# Nanobody replacements at a strand surface of a MazF family protein

The target was a protein of a MazF family toxin-antitoxin system from Bacillales. Its binding site lay mainly on strands, where hydrophobic side chains sat beside charged ones and accessible backbone.

Target sequence: MNTNDVGFAFVSFKGAKGGKERPIFIVEVTEQDIVFYSITSQYETKSPAIQRQYYQIVQWQEAGLKKPSWIDIGSKRVVEKSMLAFDVVGELSTEDIQGLADFIEHYTRIN

Starting nanobody: QVQLQESGGGLVQAGGSLRLSCAASGNTSEVGLVGWYRQAPGKEREFVAAIGRRGSAAYADSVKGRFTISRDNAKNTVYLQMNSLKPEDTAVYYCASNGGKYWGQGTQVTVSS

Folding the sequences together gives this model.
């Protein structure tokens, strides 16, 4: 797995029953750790406060996703590599890499 | 469009080993993450281990160091090697893929003291 990969993951948290397979975006891969955000297609059912932290992926088909999707910048996680099973389906486009960076900068400035 | 079939369960003494297999058939190119789950009588189904197509794997704390998940993509089969088995590992073991879209029928593992 590599930086900017999009794929499906199962995360095994210590002490947790560890939930569902879900799509994620890989932000950074270090020697020991994976940094990622959750991806969701459930935008319209969220409160306005939650929606404000969702970045809309422009080229979601190019990223390997099957429907319009958002990156939840409020969901940043850092886990050991051994806690994450990952299956790559694509990678974020150059347009969306820049768009996400701009989105995070703006969100951080006003919150 | 995908069928999963478990095999390799049985009766084993504590400290023993078993190897479970999860064979996929049908539209096997659709199979991504494969997970093993288990359910003991009267308990909720719990996560055991999962593996992606390129070998990225995760384990529940209760089995880490004792169980190893592996995958042979040429045979469309995922394996669970279970070592140092304990009576609390007694359960029906299921494989599932694609976030629970496809499930096998289960294989019984019974560990006697």
């Amino acid at each position: 797995m590599n930086t900017n990969d999009v794929g499906f993951a199962f995360v095994s948290f210590k002490g947790a029953k560890g939930g569902k397979e879900r799509p994620i975006f890989i932000v950074e891969v270090t020697e020991q750790d994976i940094v990622f955000y959750s991806i969701t297609s459930q935008y319209e059912t969220k409160s306005p406060a939650i929606q404000r932290q969702y970045y809309q992926i422009v080229q979601w088909q190019e990223a390997g996703l099957k429907k319009p999707s958002w990156i939840d910048i409020g969901s940043k996680r850092v886990v050991e590599k051994s806690m994450l099973a990952f299956d790559v389906v694509g990678e974020l486009s150059t347009e969306d890499i820049q768009g996400l960076a701009d989105f995070i900068e703006h969100y951080t400035r006003i919150n | 469009q995908v069928q999963l079939q478990e095999s390799g369960g049985g009766l084993v003494q504590a400290g023993g080993s078993l190897r479970l297999s999860c064979a996929a058939s049908g539209n096997t190119s659709e199979v991504g993450l494969v997970g093993w789950y288990r359910q003991a009588p009267g308990k909720e189904r719990e996560f055991v281990a999962a593996i992606g197509r390129r070998g990225s794997a995760a384990y529940a704390d209760s089995v880490k160091g004792r169980f190893t998940i592996s995958r042979d993509n040429a045979k469309n089969t995922v394996y669970l090697q279970m070592n140092s088995l304990k009576p609390e590992d007694t359960a029906v073991y299921y494989c599932a893929s694609n976030g629970g879209k496809y499930w096998g029928q289960g294989t019984q593992v019974t560990v006697s003291s």

Numbering is sequential along each chain rather than by an antibody scheme, and all replacements were in the binder. Every structure was predicted, and each effect came from comparing modelled interfaces rather than from measurement.

At the start, binder L33 in CDR1 lay against target F8, A9, E21, A85, F86 and D87. CDR2 followed the target from M83 to D87, framework F47 rested on target F10 and S12, and CDR3 reached target E21.

## The central patch and its neighbours

In round 1, L33Y was predicted to bind far worse. The model could no longer place the binder reliably. Tyrosine may have been too long or too polar for the largely hydrophobic patch that leucine had occupied.

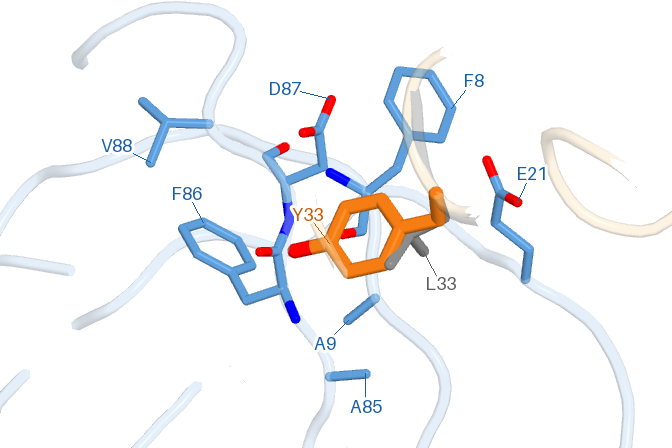
L33Y is overlaid on the earlier pose near target F8, E21 and A85, with the old side chain gray, the new one orange and target residues blue. In every panel, a dashed line is a polar contact in that particular model; the discussion ignores those that don't recur across predictions.

Round 2 tried A58Y in CDR2, which was expected to reduce affinity sharply. Alanine had fitted against target M83, L84 and A85, whereas tyrosine gave no dependable pose, suggesting too little room for a ring. The starting design was retained.

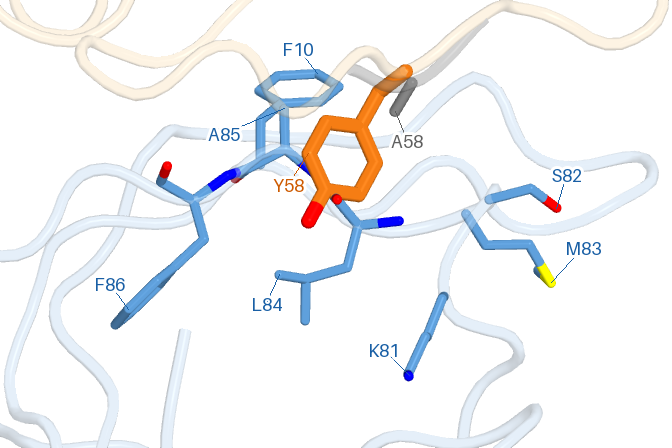
A58Y is overlaid on the earlier pose beside target F10, M83, L84 and A85.

Round 3 combined G32N, L33F and G99N and was predicted to bind better, becoming the best design so far. The pose shifted. Binder F33 reached target F10 and made a backbone hydrogen bond to E21, while leaving F86 and D87. Binder N32 met target F8 and bonded to E21, where glycine had only grazed D87. In CDR3, N99 lay against target K20 and E21 and bonded to the E21 backbone. These gains plausibly outweighed losses such as the salt bridge from binder R53 to target D87, although this round could not credit any single replacement.

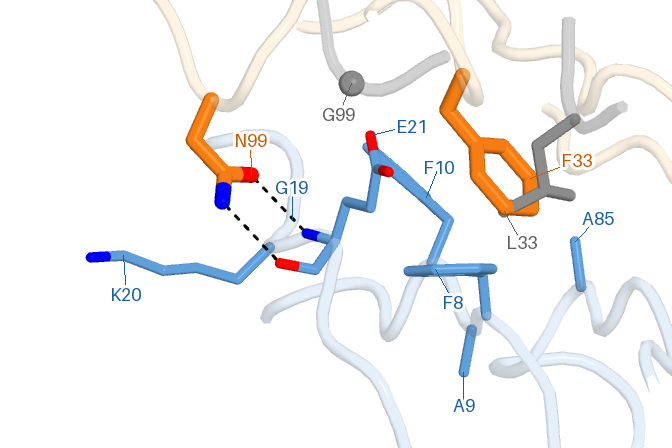
L33F and G99N are shown with target F8, F10, K20 and E21.

N99R, in round 4, was expected to hurt greatly. Arginine kept the bond to the target E21 backbone but lost contact with K20, and binder N32 left target F8. A positive charge beside the target lysine may have been unfavorable.

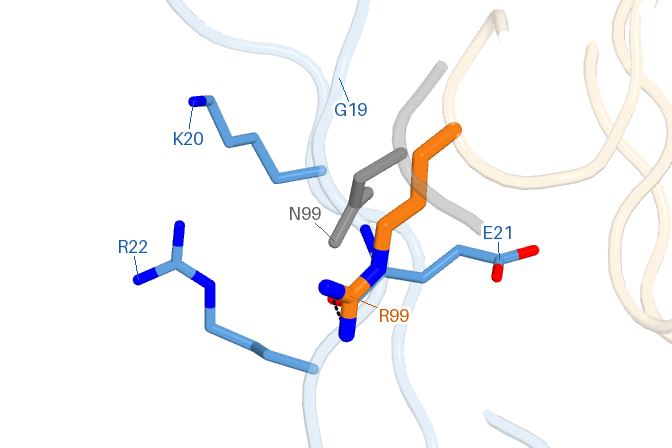
N99R is shown with target G19, K20, E21 and R22.

## CDR2 and the strand around target D87

With F33R, G52K and S56R, the round 5 design was much less likely to bind, by the model. No reliable pose emerged. Binder G52 had just brushed target D87, while S56 had hydrogen-bonded to D87 and the F86 backbone. Long, charged side chains may have crowded this strand or disrupted the central hydrophobic packing.

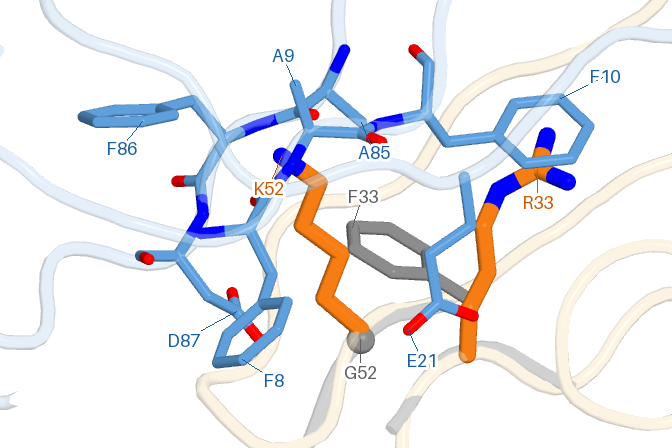
F33R and G52K are overlaid on the earlier pose near target F8, F10 and D87.

Round 6 introduced A50N, S56L and A58N, which were expected to reduce affinity severely. The binder's placement became uncertain. Both alanines had touched target F10, a ring probably less suited to polar amides, and leucine lacked serine's hydrogen-bonding hydroxyl.

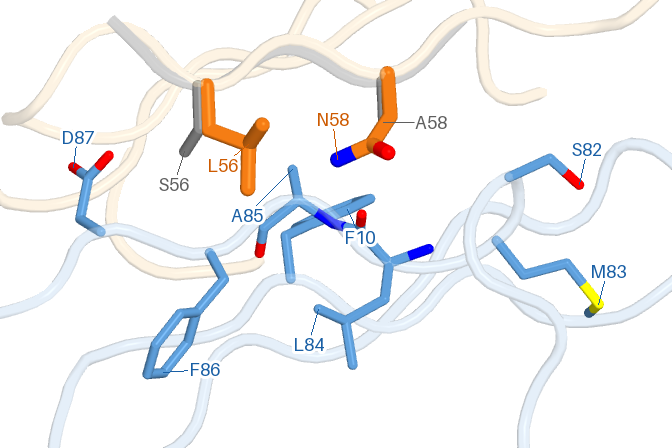
S56L and A58N are overlaid on the earlier pose near target F10, F86 and D87.

The round 7 set, R53D, S56T and N99S, was predicted to bind much worse. The model settled on no clear arrangement. Binder R53 had bonded through its backbone to target D87, so aspartate could have brought like charges together. Disturbed hydrogen bonds at binder positions 56 and 99 were also possible.

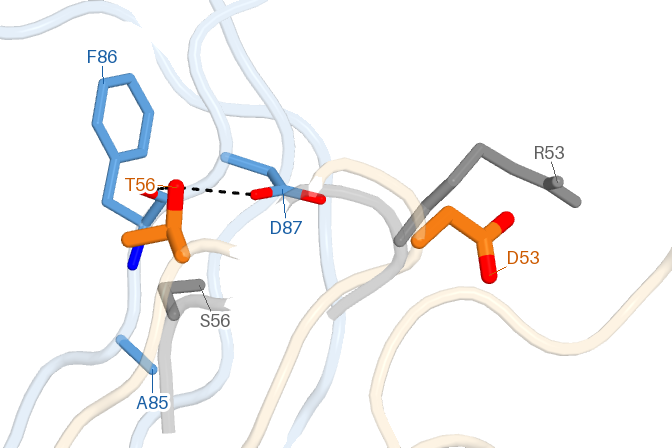
S56T and R53D are shown with target A85, F86 and D87.

In round 8, G52P was expected to hurt. Proline pressed against target D87 more than glycine had, and the pose moved. New hydrogen bonds formed to target F86 and D87, but binder N32 lost target F8, and binder F47 lost target A16 and G18. The rigid ring may have favored one side of the site at the other's expense.

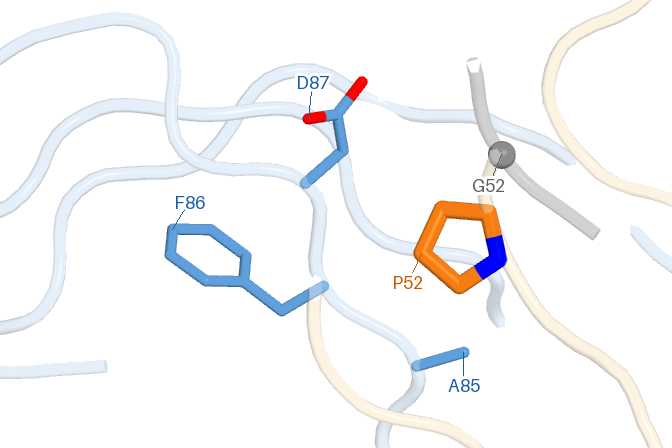
G52P is shown beside target A85, F86 and D87.

R53K, S56I and A58Y made the round 9 design far less likely to bind, by the model. There was no trustworthy pose to inspect. Isoleucine removed the hydroxyl beside target F86 and D87, but A58Y might have sufficed, given round 2.

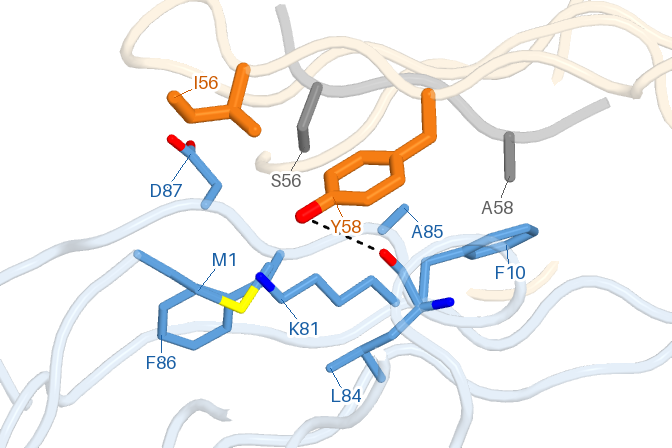
A58Y and S56I are shown with target F10, L84, A85, F86 and D87.

## CDR1 and the target's aromatic pair

Round 10 tested F33L, which was predicted to bind far worse than the best design so far, still that of round 3. In a shifted pose, leucine kept target A9, E21 and A85 and gained D87, but lost F8 and F10. This reversal isolated binder position 33 and supported a substantial role for phenylalanine in that design.

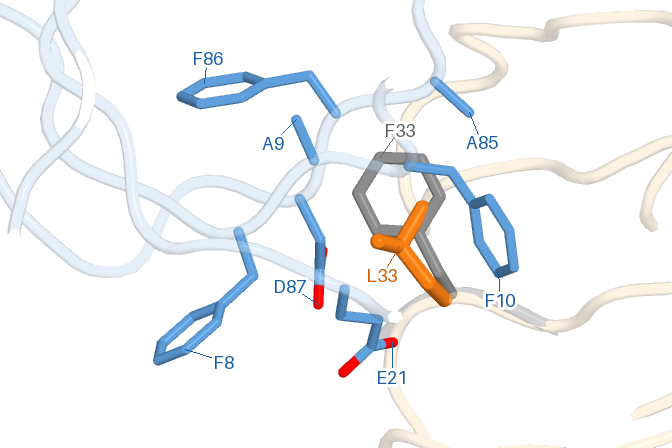
F33L is shown near target F8, F10 and E21, with the old binder overlaid on the new pose.

F33K followed in round 11 and was expected to reduce affinity greatly. The binder had no reliable placement. Although acidic target E21 and D87 were nearby, a positive charge apparently could not substitute for a ring against F8 and F10.

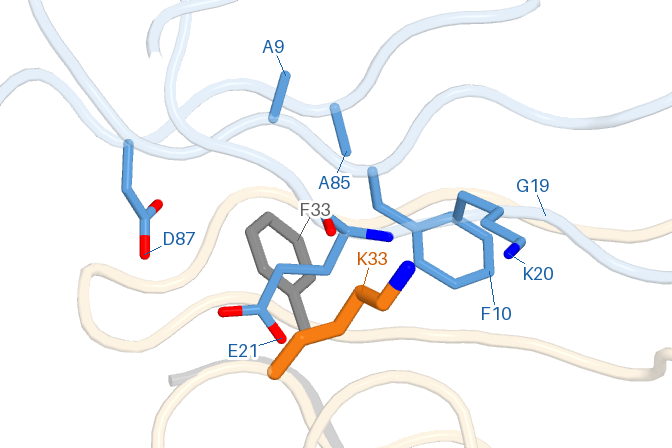
F33K is overlaid on the earlier pose near target F10, E21 and D87.

Round 12 brought together F33Y, A50T and A57G, and the design was predicted to bind much worse. Its pose was unresolved. Tyrosine added a hydroxyl to the central patch, threonine added bulk beside target F10, and glycine replaced an alanine that had scarcely met target A85. Round 1 made tyrosine a suspect, without excluding the others.

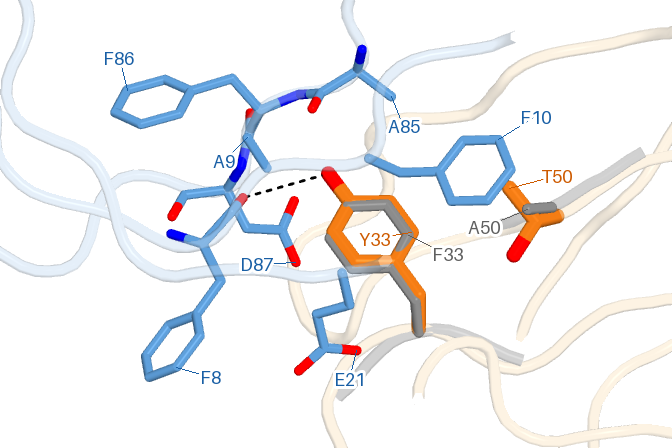
F33Y and A50T are shown with target F8, F10, E21 and A85.

In round 13, F33R, R54Y and N99H were expected to hurt severely. No credible pose remained. Besides losing the central ring, the design changed binder R54, which had touched target D87 and V89 and bonded to the V88 backbone, and the asparagine beside target E21. Their separate effects could not be distinguished.

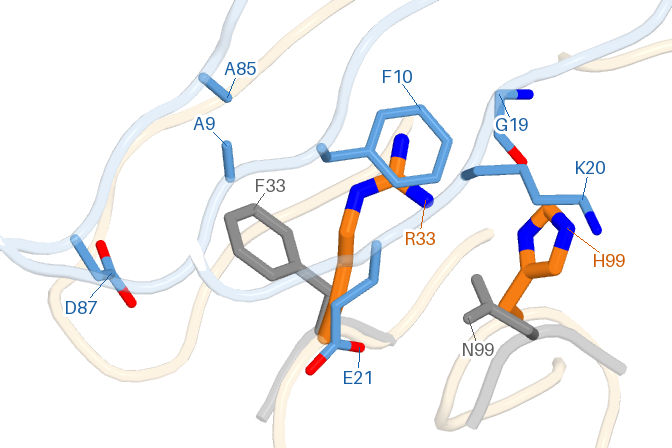
F33R and N99H are overlaid on the earlier pose near target F10, K20 and E21.

## The surface from target F10 to M83 and the surrounding loops

Round 14 tried A58V, which was expected to enhance affinity and was carried forward. Alanine had touched only target F10, while valine also reached M83, L84 and A85. Its small hydrophobic branches seemed to fill space where tyrosine had been too large. Binder F47 regained target S12, although binder N32 lost target F8 and binder S56 lost its backbone bond to target D87.

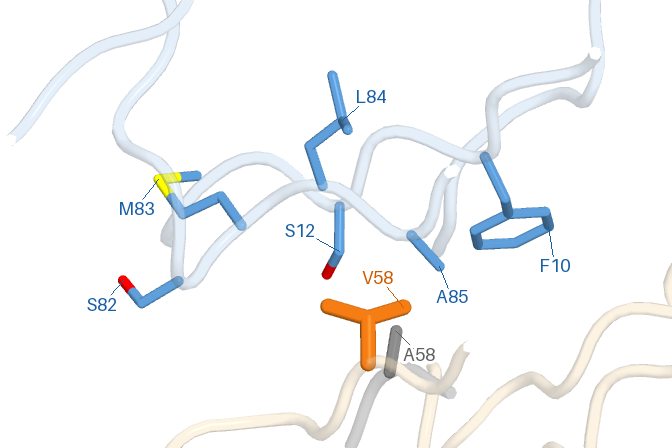
A58V is shown with target F10, M83, L84 and A85.

With V34I, R53N and G55E, the round 15 design was predicted to bind better and became the best design so far. Binder position 34 still made no steady target contact, position 53 kept its backbone bond to target D87, and position 55 still only skimmed that residue. Binder N32 recovered target F8, but the contacts did not clearly explain the gain.

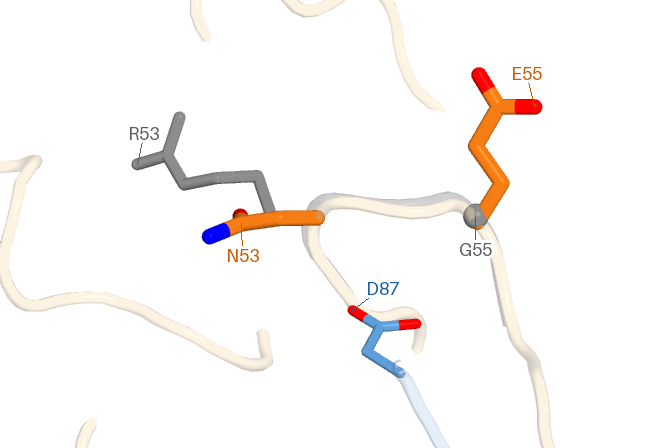
R53N and G55E are shown beside target D87.

Round 16 applied F33L to this design, making it much less likely to bind, by the model. Leucine reached all of phenylalanine's partners and target D87 too, but binder R54 lost its hydrogen bonds to target D87 and V88. The ring may have filled the patch more fully and helped keep CDR2 aligned.

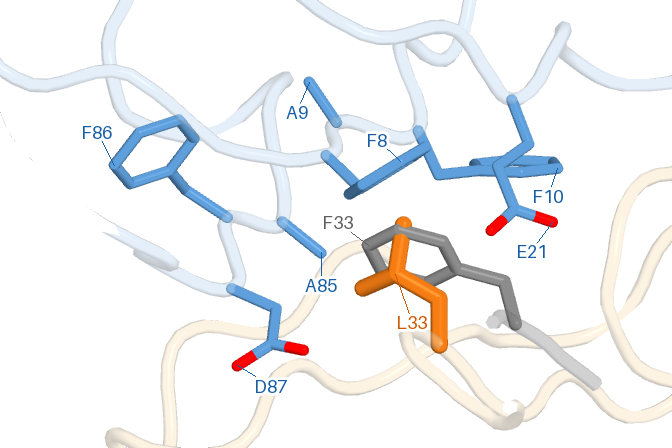
F33L is shown with target F8, F10, A85 and D87.

N32F, V58A and N98T, in round 17, were expected to reduce affinity sharply. Binder F32 kept target F8 and added E21, while T98 met target F10 and bonded to E21, which asparagine had hardly touched. However, binder A58 lost valine's close packing, and binder N99 lost its bond to the target E21 backbone. Round 14 suggested that V58A contributed, though it was not isolated here.

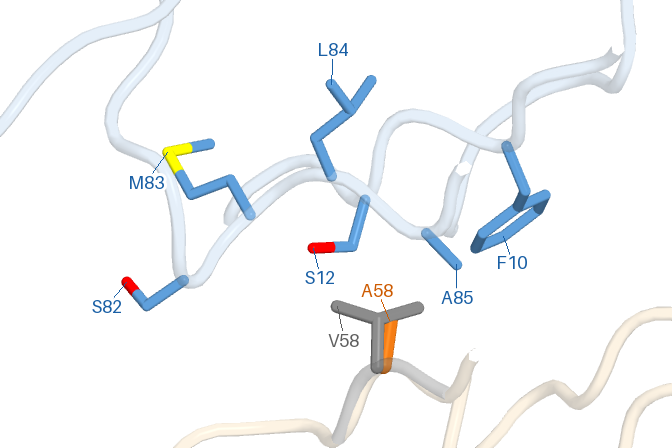
V58A is shown with target F10, M83, L84 and A85.

## The whole interface

The best design overall came from round 15 and carried G32N, L33F, V34I, R53N, G55E, A58V and G99N. It was predicted to bind far better than the starting nanobody, with a confidently modelled interface.

Final nanobody: QVQLQESGGGLVQAGGSLRLSCAASGNTSEVNFIGWYRQAPGKEREFVAAIGNRESAVYADSVKGRFTISRDNAKNTVYLQMNSLKPEDTAVYYCASNNGKYWGQGTQVTVSS

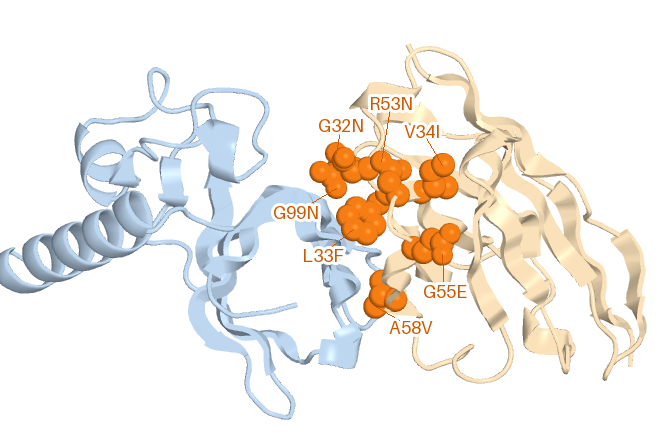
The final complex is shown with the target pale blue, the binder pale orange and side chains that differ from the start as orange spheres.

The predictions favored a closely fitted hydrophobic center, with binder F33 against target F8 and F10, and binder V58 spanning target F10 and M83 to A85. Single replacements supported both choices. Binder F47 and A50 completed the cover over target F10.

Around this center, the model favored hydrogen bonds from binder R54 and S56 to the target strand from F86 to V88, and from binder N99 to the target E21 backbone. R54 and S56 were changed only in combinations, so the need for those exact side chains remained less certain. Binder position 53 bonded through its backbone and did not need a positive charge.

The predictions argued against leucine, tyrosine or a positive charge at binder position 33, tyrosine at 58, arginine at 99 and proline at 52.